The starting design is a 125-residue nanobody modelled against a coil-containing protein from an unclassified member of the Ackermannviridae.

Target: MDPKLDGVTHINIYSRGGTELGQLMSNFTRSPFTLKEHGRFDSIEGLWYWLALYNHDLPPNHDHNLMVDTLRAVSGTVAKNRGRELKLKLIAYAPDEMPEDAFQDVINEAIGERICNDDRLVALLNDSTLPFTHYYVFNGVSKDANNHPWLLECWERARRILKRMIKREEAYEVNRQQQQG

Starting nanobody: QVQLVETGGGLVQAGGSLRLSCAASGRDSSVKHFAWFRQAPGTEREFVALIGLLGNTHYADSVKGRFVISRDNDKNMAYLQMNSLKSEDTAIYYCGAIRRRPSSDLNSPSAYAYWGQGTQVTVSS

Backbone model:
């Protein structure tokens, strides 16, 4: 992928990407949301590490879980660095791996909640048509980093759902005006 | 402004099945959660099931494995498939909706700005 074509042939989901939409969709973005069973997070990056590290077999006030809960209120590089630090530090009580489908369902809920909370994200998604990609850019050179194709598909599906709902609302308003005169 | 209409209630024998529907109409309804609540005489409205914009679902413990919530975004409808019905499931079932800003407590009726009139479900032994 050519980073110079970000916003021309594709939208790169990346905090340092060439488009506002790609930046907003990044896991790094501070965009608080609340999950029904897991509570509030400031970023998907924080949530990502929290899901991997939180040990449900321990009390919430156990030192392990208190340290993992510091991931709730972080975003960007702070979330990434803290997540990596805690992953190395908290080996003694590392939880079992979460099933992949359950992990993906939680991230899908988070994406939906971010969309519900952010009118700018809604507007940019609705106005966009280019395919989503994810790669890092170092010194002007792209580096393939996407081992999670399901995440791109989640955003593509979310965009399709959103566009159809907006189109239906517009059709409803036209019909209402015609019936009122 | 969102208007909700429930249908599909009725009388059914224990062990039977019933499917409730909730039709939503109105403007500015592009992003929302649908939920089902129920209320038996002399009780408060009780959370049953929730479905989010992207299809994430949550259930009360008392109905897990027996009830299935779903939605059709094209028709702006939500459904509740109720299987293995028990006498304890007898109640008026209400559809609730959140239009834009989700509450932090989606189990609470106060999180939902819009309600239907309810549909009666009666499970006989």
């Amino acid at each position: 992928m050519d980073p110079k074509l970000d916003g021309v042939t594709h939208i790169n989901i990346y905090s340092r990407g060439g488009t506002e939409l790609g930046q907003l969709m990044s896991n790094f973005t501070r965009s608080p949301f609340t999950l029904k069973e897991h509570g509030r997070f400031d970023s998907i990056e924080g949530l990502w590490y929290w899901l991997a590290l939180y040990n449900h077999d321990l009390p919430p006030n156990h030192d392990h879980n208190l340290m993992v809960d510091t991931l709730r209120a972080v975003s960007g590089t702070v979330a990434k660095n803290r997540g990596r630090e805690l992953k190395l530090k908290l080996i003694a009580y590392a939880p079992d791996e979460m099933p992949e489908d359950a992990f993906q369902d939680v991230i899908n809920e988070a994406i939906g909640e971010r969309i519900c909370n952010d009118d700018r994200l809604v507007a940019l998604l609705n106005d966009s048509t280019l395919p989503f990609t994810h790669y890092y850019v170092f010194n002007g050179v792209s580096k393939d980093a996407n081992n999670h194709p399901w995440l791109l598909e989640c955003w593509e599906r979310a965009r399709r759902i959103l566009k159809r709902m907006i189109k239906r609302e517009e059709a409803y308003e036209v019909n209402r005006q015609q019936q009122q005169g | 402004q969102v208007q909700l209409v429930e249908t599909g209630g009725g009388l059914v024998q224990a062990g039977g099945s019933l499917r409730l529907s909730c039709a939503a109409s109105g403007r500015d309804s592009s992003v929302k959660h649908f939920a089902w609540f129920r209320q038996a005489p002399g009780t408060e409205r009780e959370f049953v099931a929730l479905i989010g914009l992207l299809g994430n679902t949550h259930y009360a413990d008392s109905v897990k494995g027996r009830f299935v919530i779903s939605r059709d975004n094209d028709k702006n409808m939500a459904y509740l498939q109720m299987n293995s019905l028990k006498s304890e499931d007898t109640a008026i079932y209400y559809c609730g909706a959140i239009r834009r800003r989700p509450s932090s407590d989606l189990n609470s009726p106060s999180a939902y700005a819009y309600w239907g009139q309810g549909t009666q479900v009666t499970v006989s032994s």

Numbering runs sequentially along each chain and follows no antibody scheme. All structures and effects described here are model predictions, and none has been tested by experiment.

The nanobody sits across a largely helical surface. In CDR2, its Leu53 lies against target Ile115 and Met165, and its Leu54 against target Asn108, Ile111, Gly112 and Ala158. Binder His58 and His33 hydrogen-bond to target Glu109 and Glu113, respectively. On one flank, CDR1 and framework residues meet the target helix bearing Arg164, Arg168 and Tyr172. On the other, several binder side chains gather around Lys36 in a target loop.

Each mutation below is made in the nanobody, and each mutant is compared with the current lead, the best design up to that point.

## Mutant 1: positions 53 and 54

With p.Leu53Met and p.Leu54Thr, predicted affinity for the target falls sharply. The model cannot place this mutant reliably, so we must reason from the old contacts. Besides its side-chain packing, Leu54 makes backbone hydrogen bonds to target Asn108 and Arg157. Threonine is shorter, polar and branched near the backbone, and may fill that space poorly. Methionine keeps position 53 hydrophobic but is more flexible than leucine. Either change could be responsible.

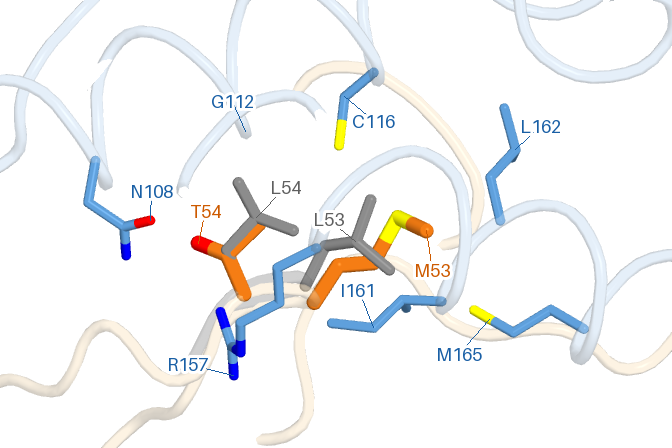
Mutations p.Leu53Met and p.Leu54Thr, overlaid on the earlier pose near target Asn108, Arg157 and Met165, with old side chains gray, new ones orange and target residues blue. Only one of the repeated predictions is pictured each time, with dashes for its possible hydrogen bonds; some don't hold up in repeat predictions, and the text doesn't count them.

## Mutant 2: positions 27, 53 and 106

The combination of p.Arg27Leu, p.Leu53Val and p.Leu106Gln is predicted to be far worse than the current lead, and no dependable binding mode emerges. Arg27 lies against target Tyr172 and Leu106 against target Lys36, so three contact sites change at once. Removing the positive charge at 27 should ease repulsion from target Arg176. However, valine is a carbon shorter than leucine and may not span target Ile115 and Met165.

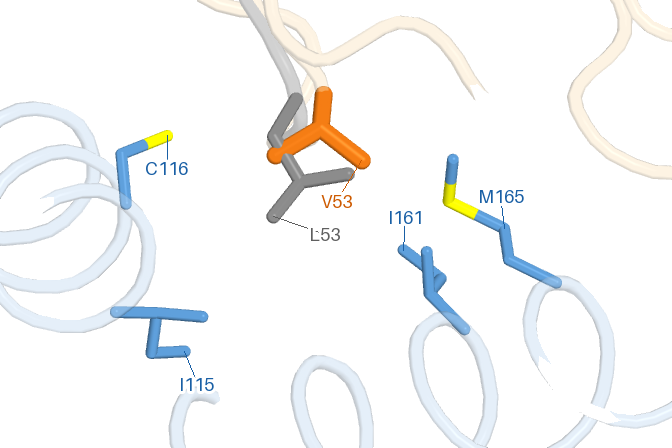
Mutation p.Leu53Val, overlaid on the earlier pose beside target Ile115, Cys116, Ile161 and Met165.

## Mutant 3: positions 30 and 104

For p.Ser30Ala with p.Ser104Gly, the computed verdict is neutral. Ser30 only grazes target Met165 and Glu169, while alanine settles against both. Glycine at 104 gives up a faint contact with target Thr34. Neither serine hydroxyl appears to matter much in this pose, and the starting design remains the current lead.

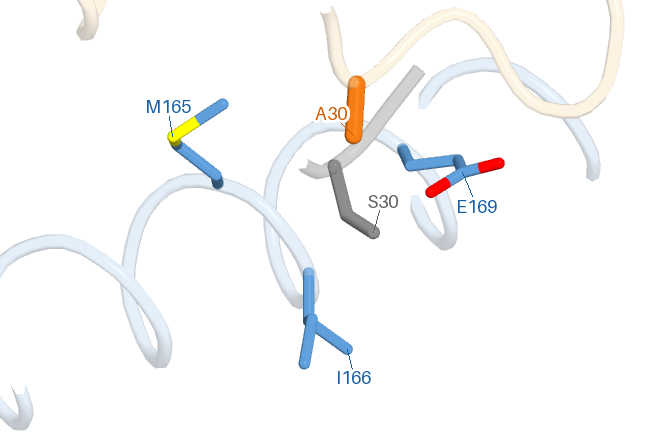
Mutation p.Ser30Ala beside target Met165, Ile166 and Glu169.

## Mutant 4: positions 26, 27 and 54

Against the current lead, p.Gly26Arg, p.Arg27Asp and p.Leu54Tyr are predicted to make a much poorer binder. Its placement on the target is uncertain. The first two mutations rearrange the charges near target Tyr172. The third puts a large ring where leucine fits against target Gly112 and Ala158. Such small residues let a partner come close to a helix, but the space may be too tight for tyrosine.

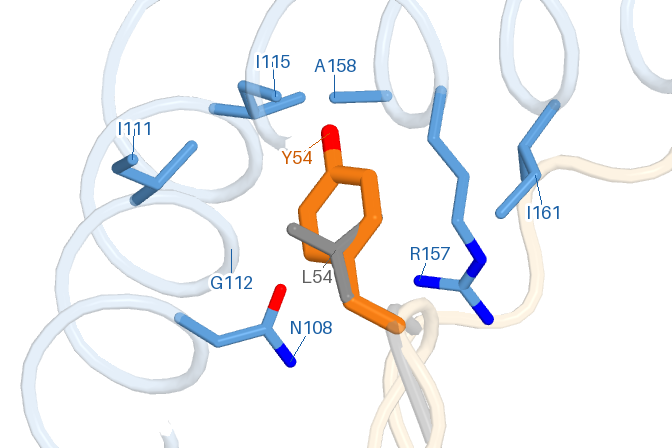
Mutation p.Leu54Tyr, overlaid on the earlier pose among target Asn108, Ile111, Gly112 and Ala158.

## Mutant 5: positions 28, 53 and 58

When p.Asp28Glu, p.Leu53Ala and p.His58Tyr are applied, binding is expected to weaken greatly. The model finds no convincing arrangement. Glutamate at 28 retains a negative charge near target Glu169, and tyrosine replaces the histidine that hydrogen-bonds to target Glu109. Alanine removes most of the side chain covering target Ile115 and Met165, a plausible cause, though not an isolated one.

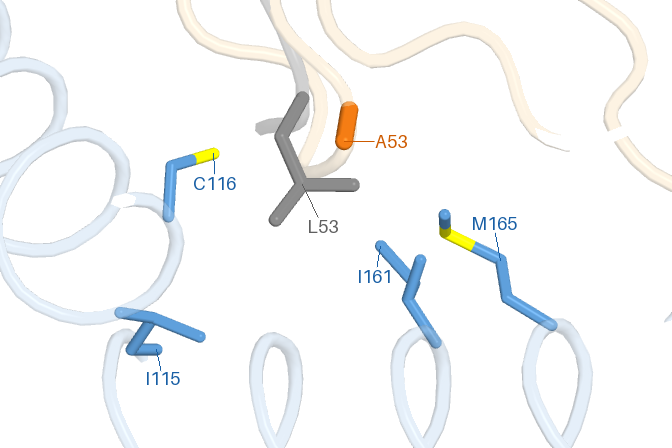
Mutation p.Leu53Ala beside target Ile115, Cys116, Ile161 and Met165.

## Mutant 6: positions 27 and 53

The mutant carrying p.Arg27Ile and p.Leu53Asn shows a large drop in predicted affinity, with no trustworthy pose. Isoleucine lacks the reach and charge of the arginine beside target Tyr172. Asparagine resembles leucine in size, but burying its amide against target Ile115 and Met165 would cost hydrogen bonds to water with little in return.

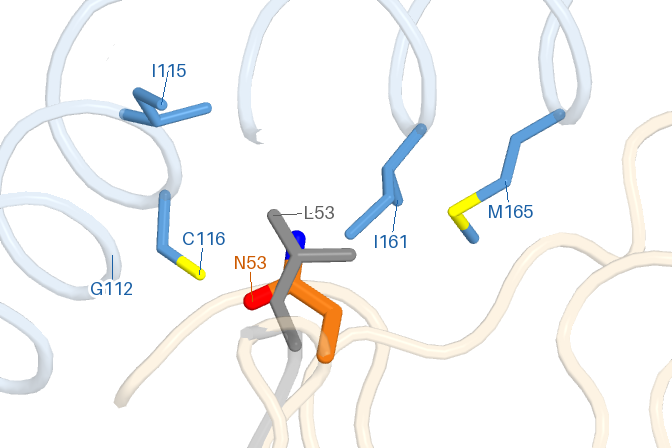
Mutation p.Leu53Asn, overlaid on the earlier pose near target Gly112, Ile115 and Met165.

## Mutant 7: positions 50, 53 and 104

Compared with the current lead, p.Leu50Tyr, p.Leu53Gln and p.Ser104Thr come out far worse in the prediction. The complex is poorly defined. Tyrosine adds bulk beside target Lys36, threonine alters a marginal contact with target Thr34, and glutamine brings an amide to the hydrophobic patch. Methionine, valine, alanine, asparagine and glutamine at 53 have now all accompanied large losses, which suggests that leucine's shape matters as well as its hydrophobicity.

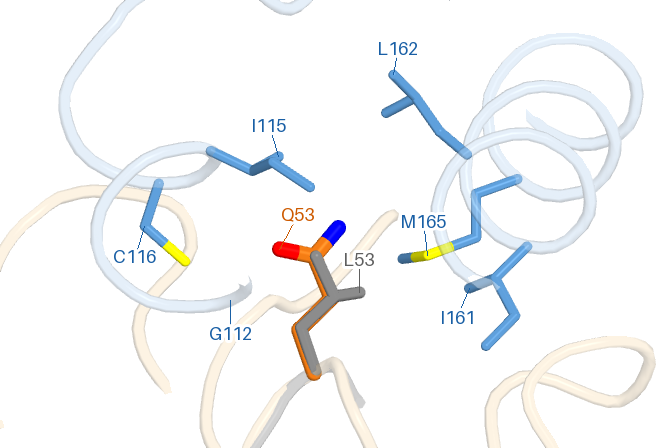
Mutation p.Leu53Gln, overlaid on the earlier pose near target Ile115, Ile161 and Met165.

## Mutant 8: positions 28 and 54

Pairing p.Asp28Glu with p.Leu54Arg gives a heavy predicted loss, and the model cannot settle on a pose. The mutation at 28 only lengthens an acid near target Glu169. The one at 54 is more drastic, since it brings a long, charged side chain to a snug, largely nonpolar site next to target Arg157. Crowding and repulsion are both plausible.

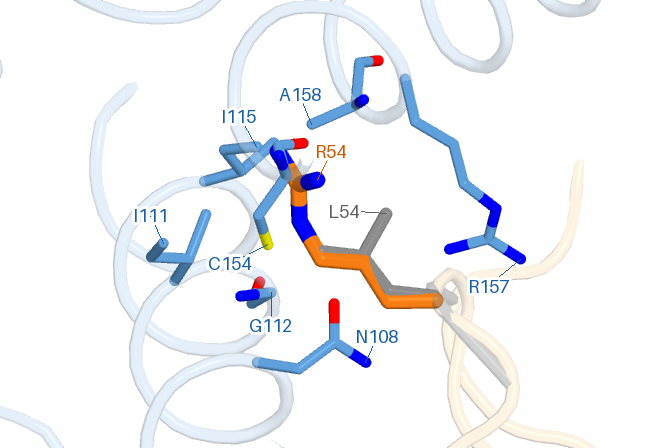
Mutation p.Leu54Arg, overlaid on the earlier pose among target Ile111, Gly112, Arg157 and Ala158.

## Mutant 9: positions 58, 102 and 104

Together, p.His58Tyr, p.Pro102Thr and p.Ser104Pro are predicted to make a better binder. Tyr58 preserves histidine's contacts with target Lys36 and Glu37 and the hydrogen bond to Glu109, and its larger ring also rests against Glu109. Tyrosine here is therefore unlikely to have been the sole trouble in mutant 5.

Thr102 loses proline's light touch on target Asn117, and Pro104, like serine, only brushes target Thr34. Yet nearby binder Arg101 gains a salt bridge to target Glu113 and a hydrogen bond to the Thr34 backbone, while binder Phe47 leaves target Lys36. Moving the proline may reshape CDR3, although credit cannot be divided among the mutations. All three are carried forward in the new lead.

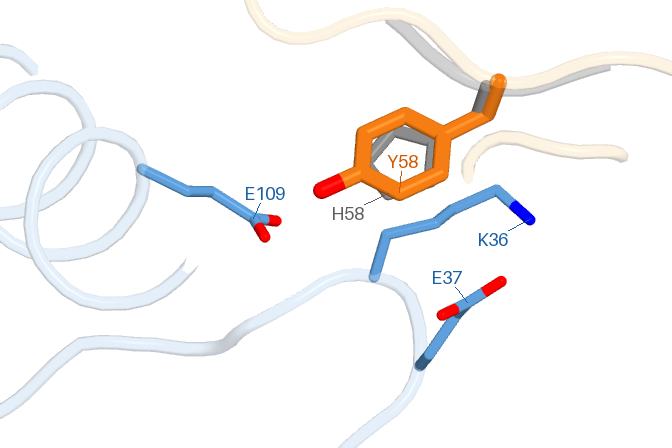
Mutation p.His58Tyr beside target Lys36, Glu37 and Glu109.

## Mutant 10: positions 27 and 54

With p.Arg27Asp and p.Leu54Tyr applied to this lead, binding is expected to weaken severely, and the pose becomes unreliable. Arg27 in the current lead forms a salt bridge with target Glu173, an attraction that aspartate would turn into repulsion. Tyrosine again faces the confined site at target Gly112 and Ala158. The pair also appears in mutant 4, so that result need not depend on the arginine at 26.

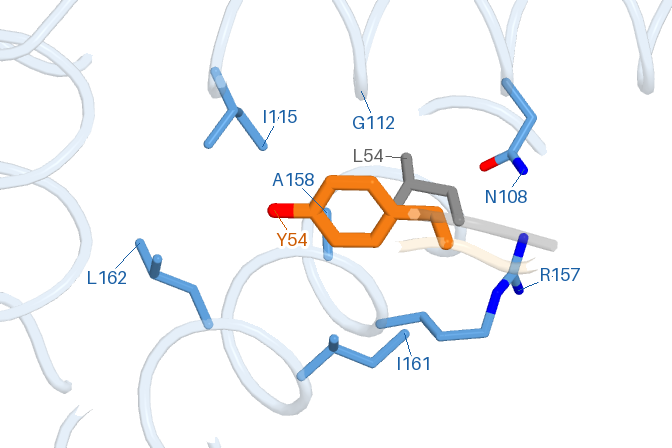
Mutation p.Leu54Tyr near target Asn108, Gly112, Arg157 and Ala158.

## Mutant 11: positions 32 and 33

Predicted affinity decreases steeply with p.Lys32Arg and p.His33Tyr. Locally, the changes look benign. Arg32 keeps lysine's contact with target Cys116 and adds a salt bridge to Glu113, and Tyr33 retains the hydrogen bond to Glu113. Elsewhere, binder Ser30 loses the packing and hydrogen bond it makes with target Met165 in the current lead, and binder Asn76 loses its hydrogen bond to target Arg168. The larger side chains may shift the nanobody, but these contacts hardly explain so large a decline.

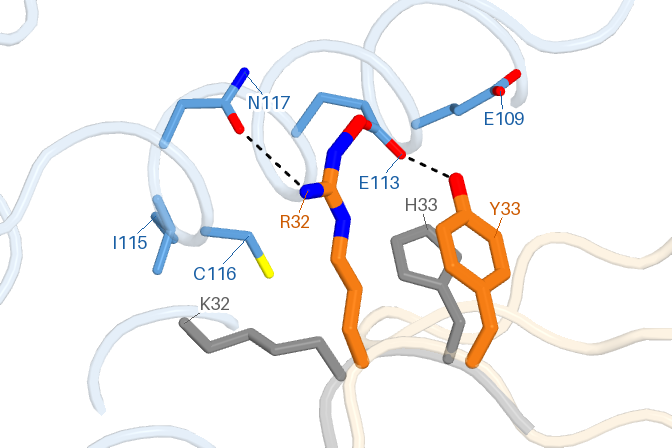
Mutations p.Lys32Arg and p.His33Tyr near target Glu109, Glu113 and Cys116.

## Mutant 12: positions 30 and 52

The combination of p.Ser30Arg and p.Gly52Leu is predicted to outperform the current lead. Arg30 exchanges serine's hydrogen bonds to target Met165 and Glu169 for a salt bridge to Glu169, and lies along Met165 and Ile166. Leu52 reaches target Glu109, where glycine makes no lasting contact. A glutamate has a nonpolar stem that leucine can cover.

Binder Lys32 and Leu53 also gain interactions with target Cys116. These gains apparently outweigh the loss of Leu54's packing against target Asn108 and of the hydrogen bonds from binder Asn73 and Asn76 to target Arg168. Both mutations enter the lead.

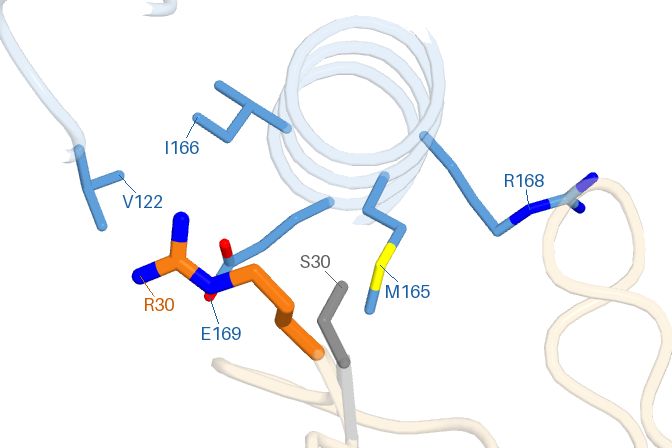
Mutation p.Ser30Arg beside target Met165, Ile166 and Glu169.

## Mutant 13: positions 29 and 107

For p.Ser29Lys with p.Asn107Leu, the computed verdict is a large loss. Ser29 only skims target Glu169, whereas lysine reaches target Tyr172 but places a positive charge near Arg168. Leu107 touches target Lys36 but cannot reproduce asparagine's hydrogen bond to it. Binder Lys32, Leu53 and Tyr58 also lose interactions with target Cys116, Ile115 and Glu109, respectively. A new salt bridge from binder Arg101 to target Asp119 does not appear to compensate.

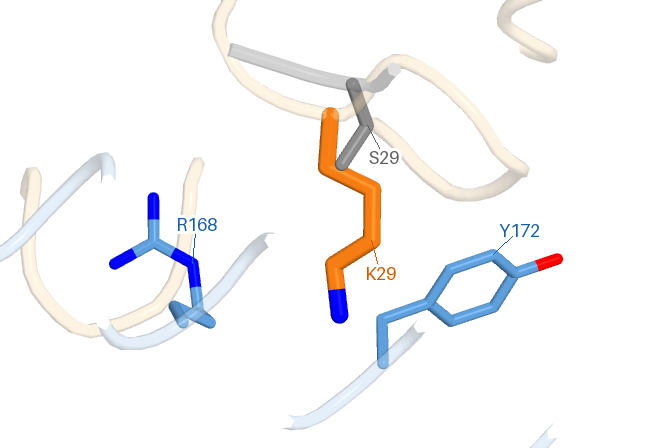
Mutation p.Ser29Lys beside target Arg168 and Tyr172.

## Mutant 14: positions 26 and 30

Against the current lead, p.Gly26Asp and p.Arg30Ser are predicted to improve binding. Asp26 rests against target Tyr172, which glycine scarcely reaches. Restoring Ser30 surrenders the salt bridge to target Glu169 and leaves only light contact there and at Met165.

CDR1 seems to resettle. Binder Arg27 trades its salt bridge with target Glu173 for contact with Tyr172, and the like-charge pairings of binder Arg27 with target Arg176 and binder Asp28 with target Glu169 disappear. Binder Asn73 regains its backbone hydrogen bond to target Arg168. This mutant becomes the lead. Arg30 thus looks dispensable, which hints that Leu52 contributes to the gain in mutant 12.

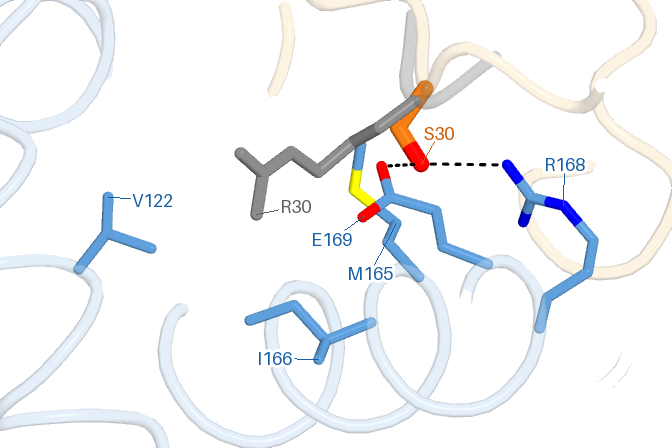
Mutation p.Arg30Ser beside target Met165, Ile166 and Glu169.

## Mutant 15: positions 50, 54 and 58

When p.Leu50Ile, p.Leu54Asn and p.Tyr58Arg are applied, binding is expected to weaken greatly, and no reliable complex is obtained. Isoleucine changes the shape presented to target Lys36. Arginine at 58 could pair with target Glu37 or Glu109, but it removes the ring and approaches the positive Lys36. Asparagine makes position 54 polar. Since threonine, tyrosine and arginine there also accompany large losses, the site probably favors both leucine's size and its nonpolar character.

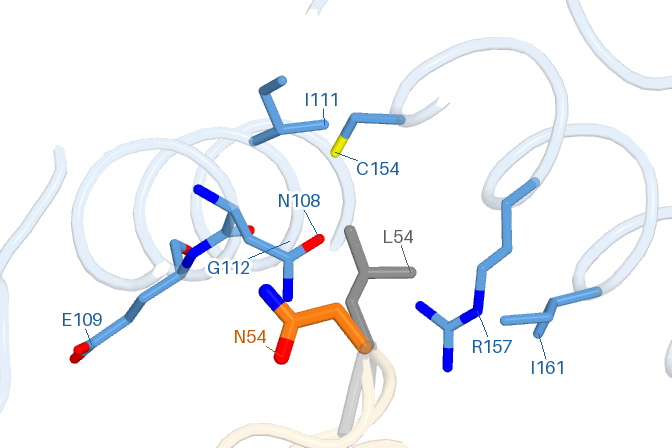
Mutation p.Leu54Asn, overlaid on the earlier pose among target Asn108, Ile111, Gly112 and Arg157.

## What the target asks of a binder

The best design is mutant 14, which has a confidently modelled interface and is predicted to bind far better than the start. It carries p.Gly26Asp, p.Gly52Leu, p.His58Tyr, p.Pro102Thr and p.Ser104Pro.

Final nanobody: QVQLVETGGGLVQAGGSLRLSCAASDRDSSVKHFAWFRQAPGTEREFVALILLLGNTYYADSVKGRFVISRDNDKNMAYLQMNSLKSEDTAIYYCGAIRRRTSPDLNSPSAYAYWGQGTQVTVSS

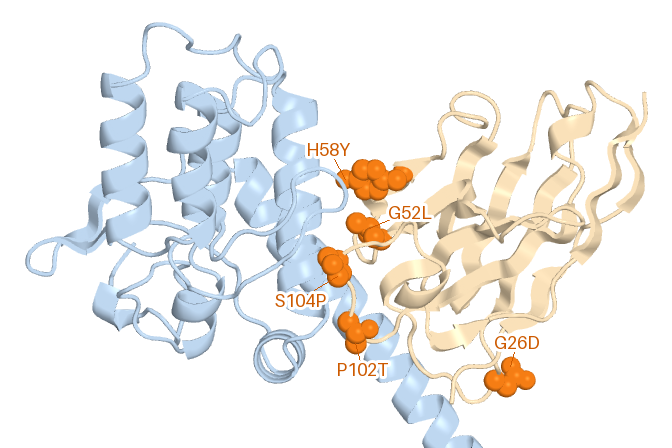
The whole final complex, with the target pale blue, the binder pale orange and side chains that differ from the start shown as orange spheres.

Above all, the predictions favor keeping binder Leu53 against target Ile115 and Met165, and Leu54 against Ile111, Gly112 and Ala158 with its backbone bonded to Asn108 and Arg157. Every mutant that replaces either leucine fares far worse, although none tests a replacement alone.

Around this core, they favor enclosing target Glu109 with binder Leu52, Asn56 and Tyr58, combining nonpolar cover with hydrogen bonds. Target Lys36 is met by binder Leu50, Tyr58 and Leu106, with Asn107 as a polar partner. Binder His33 and Arg101 engage target Glu113, and binder Arg100 pairs with target Asp119. On the opposite flank, binder Asp74 pairs with target Arg164, Asn73 and Asn76 meet target Arg168, and Asp26 and Arg27 lie against target Tyr172. Binder position 30 accepts small or long side chains.

The predictions argue against smaller, bulkier or polar replacements at binder positions 53 and 54. They also caution against enlarging 32 and 33 together, and against combining a positive charge near target Arg168 with loss of the hydrogen bond to target Lys36.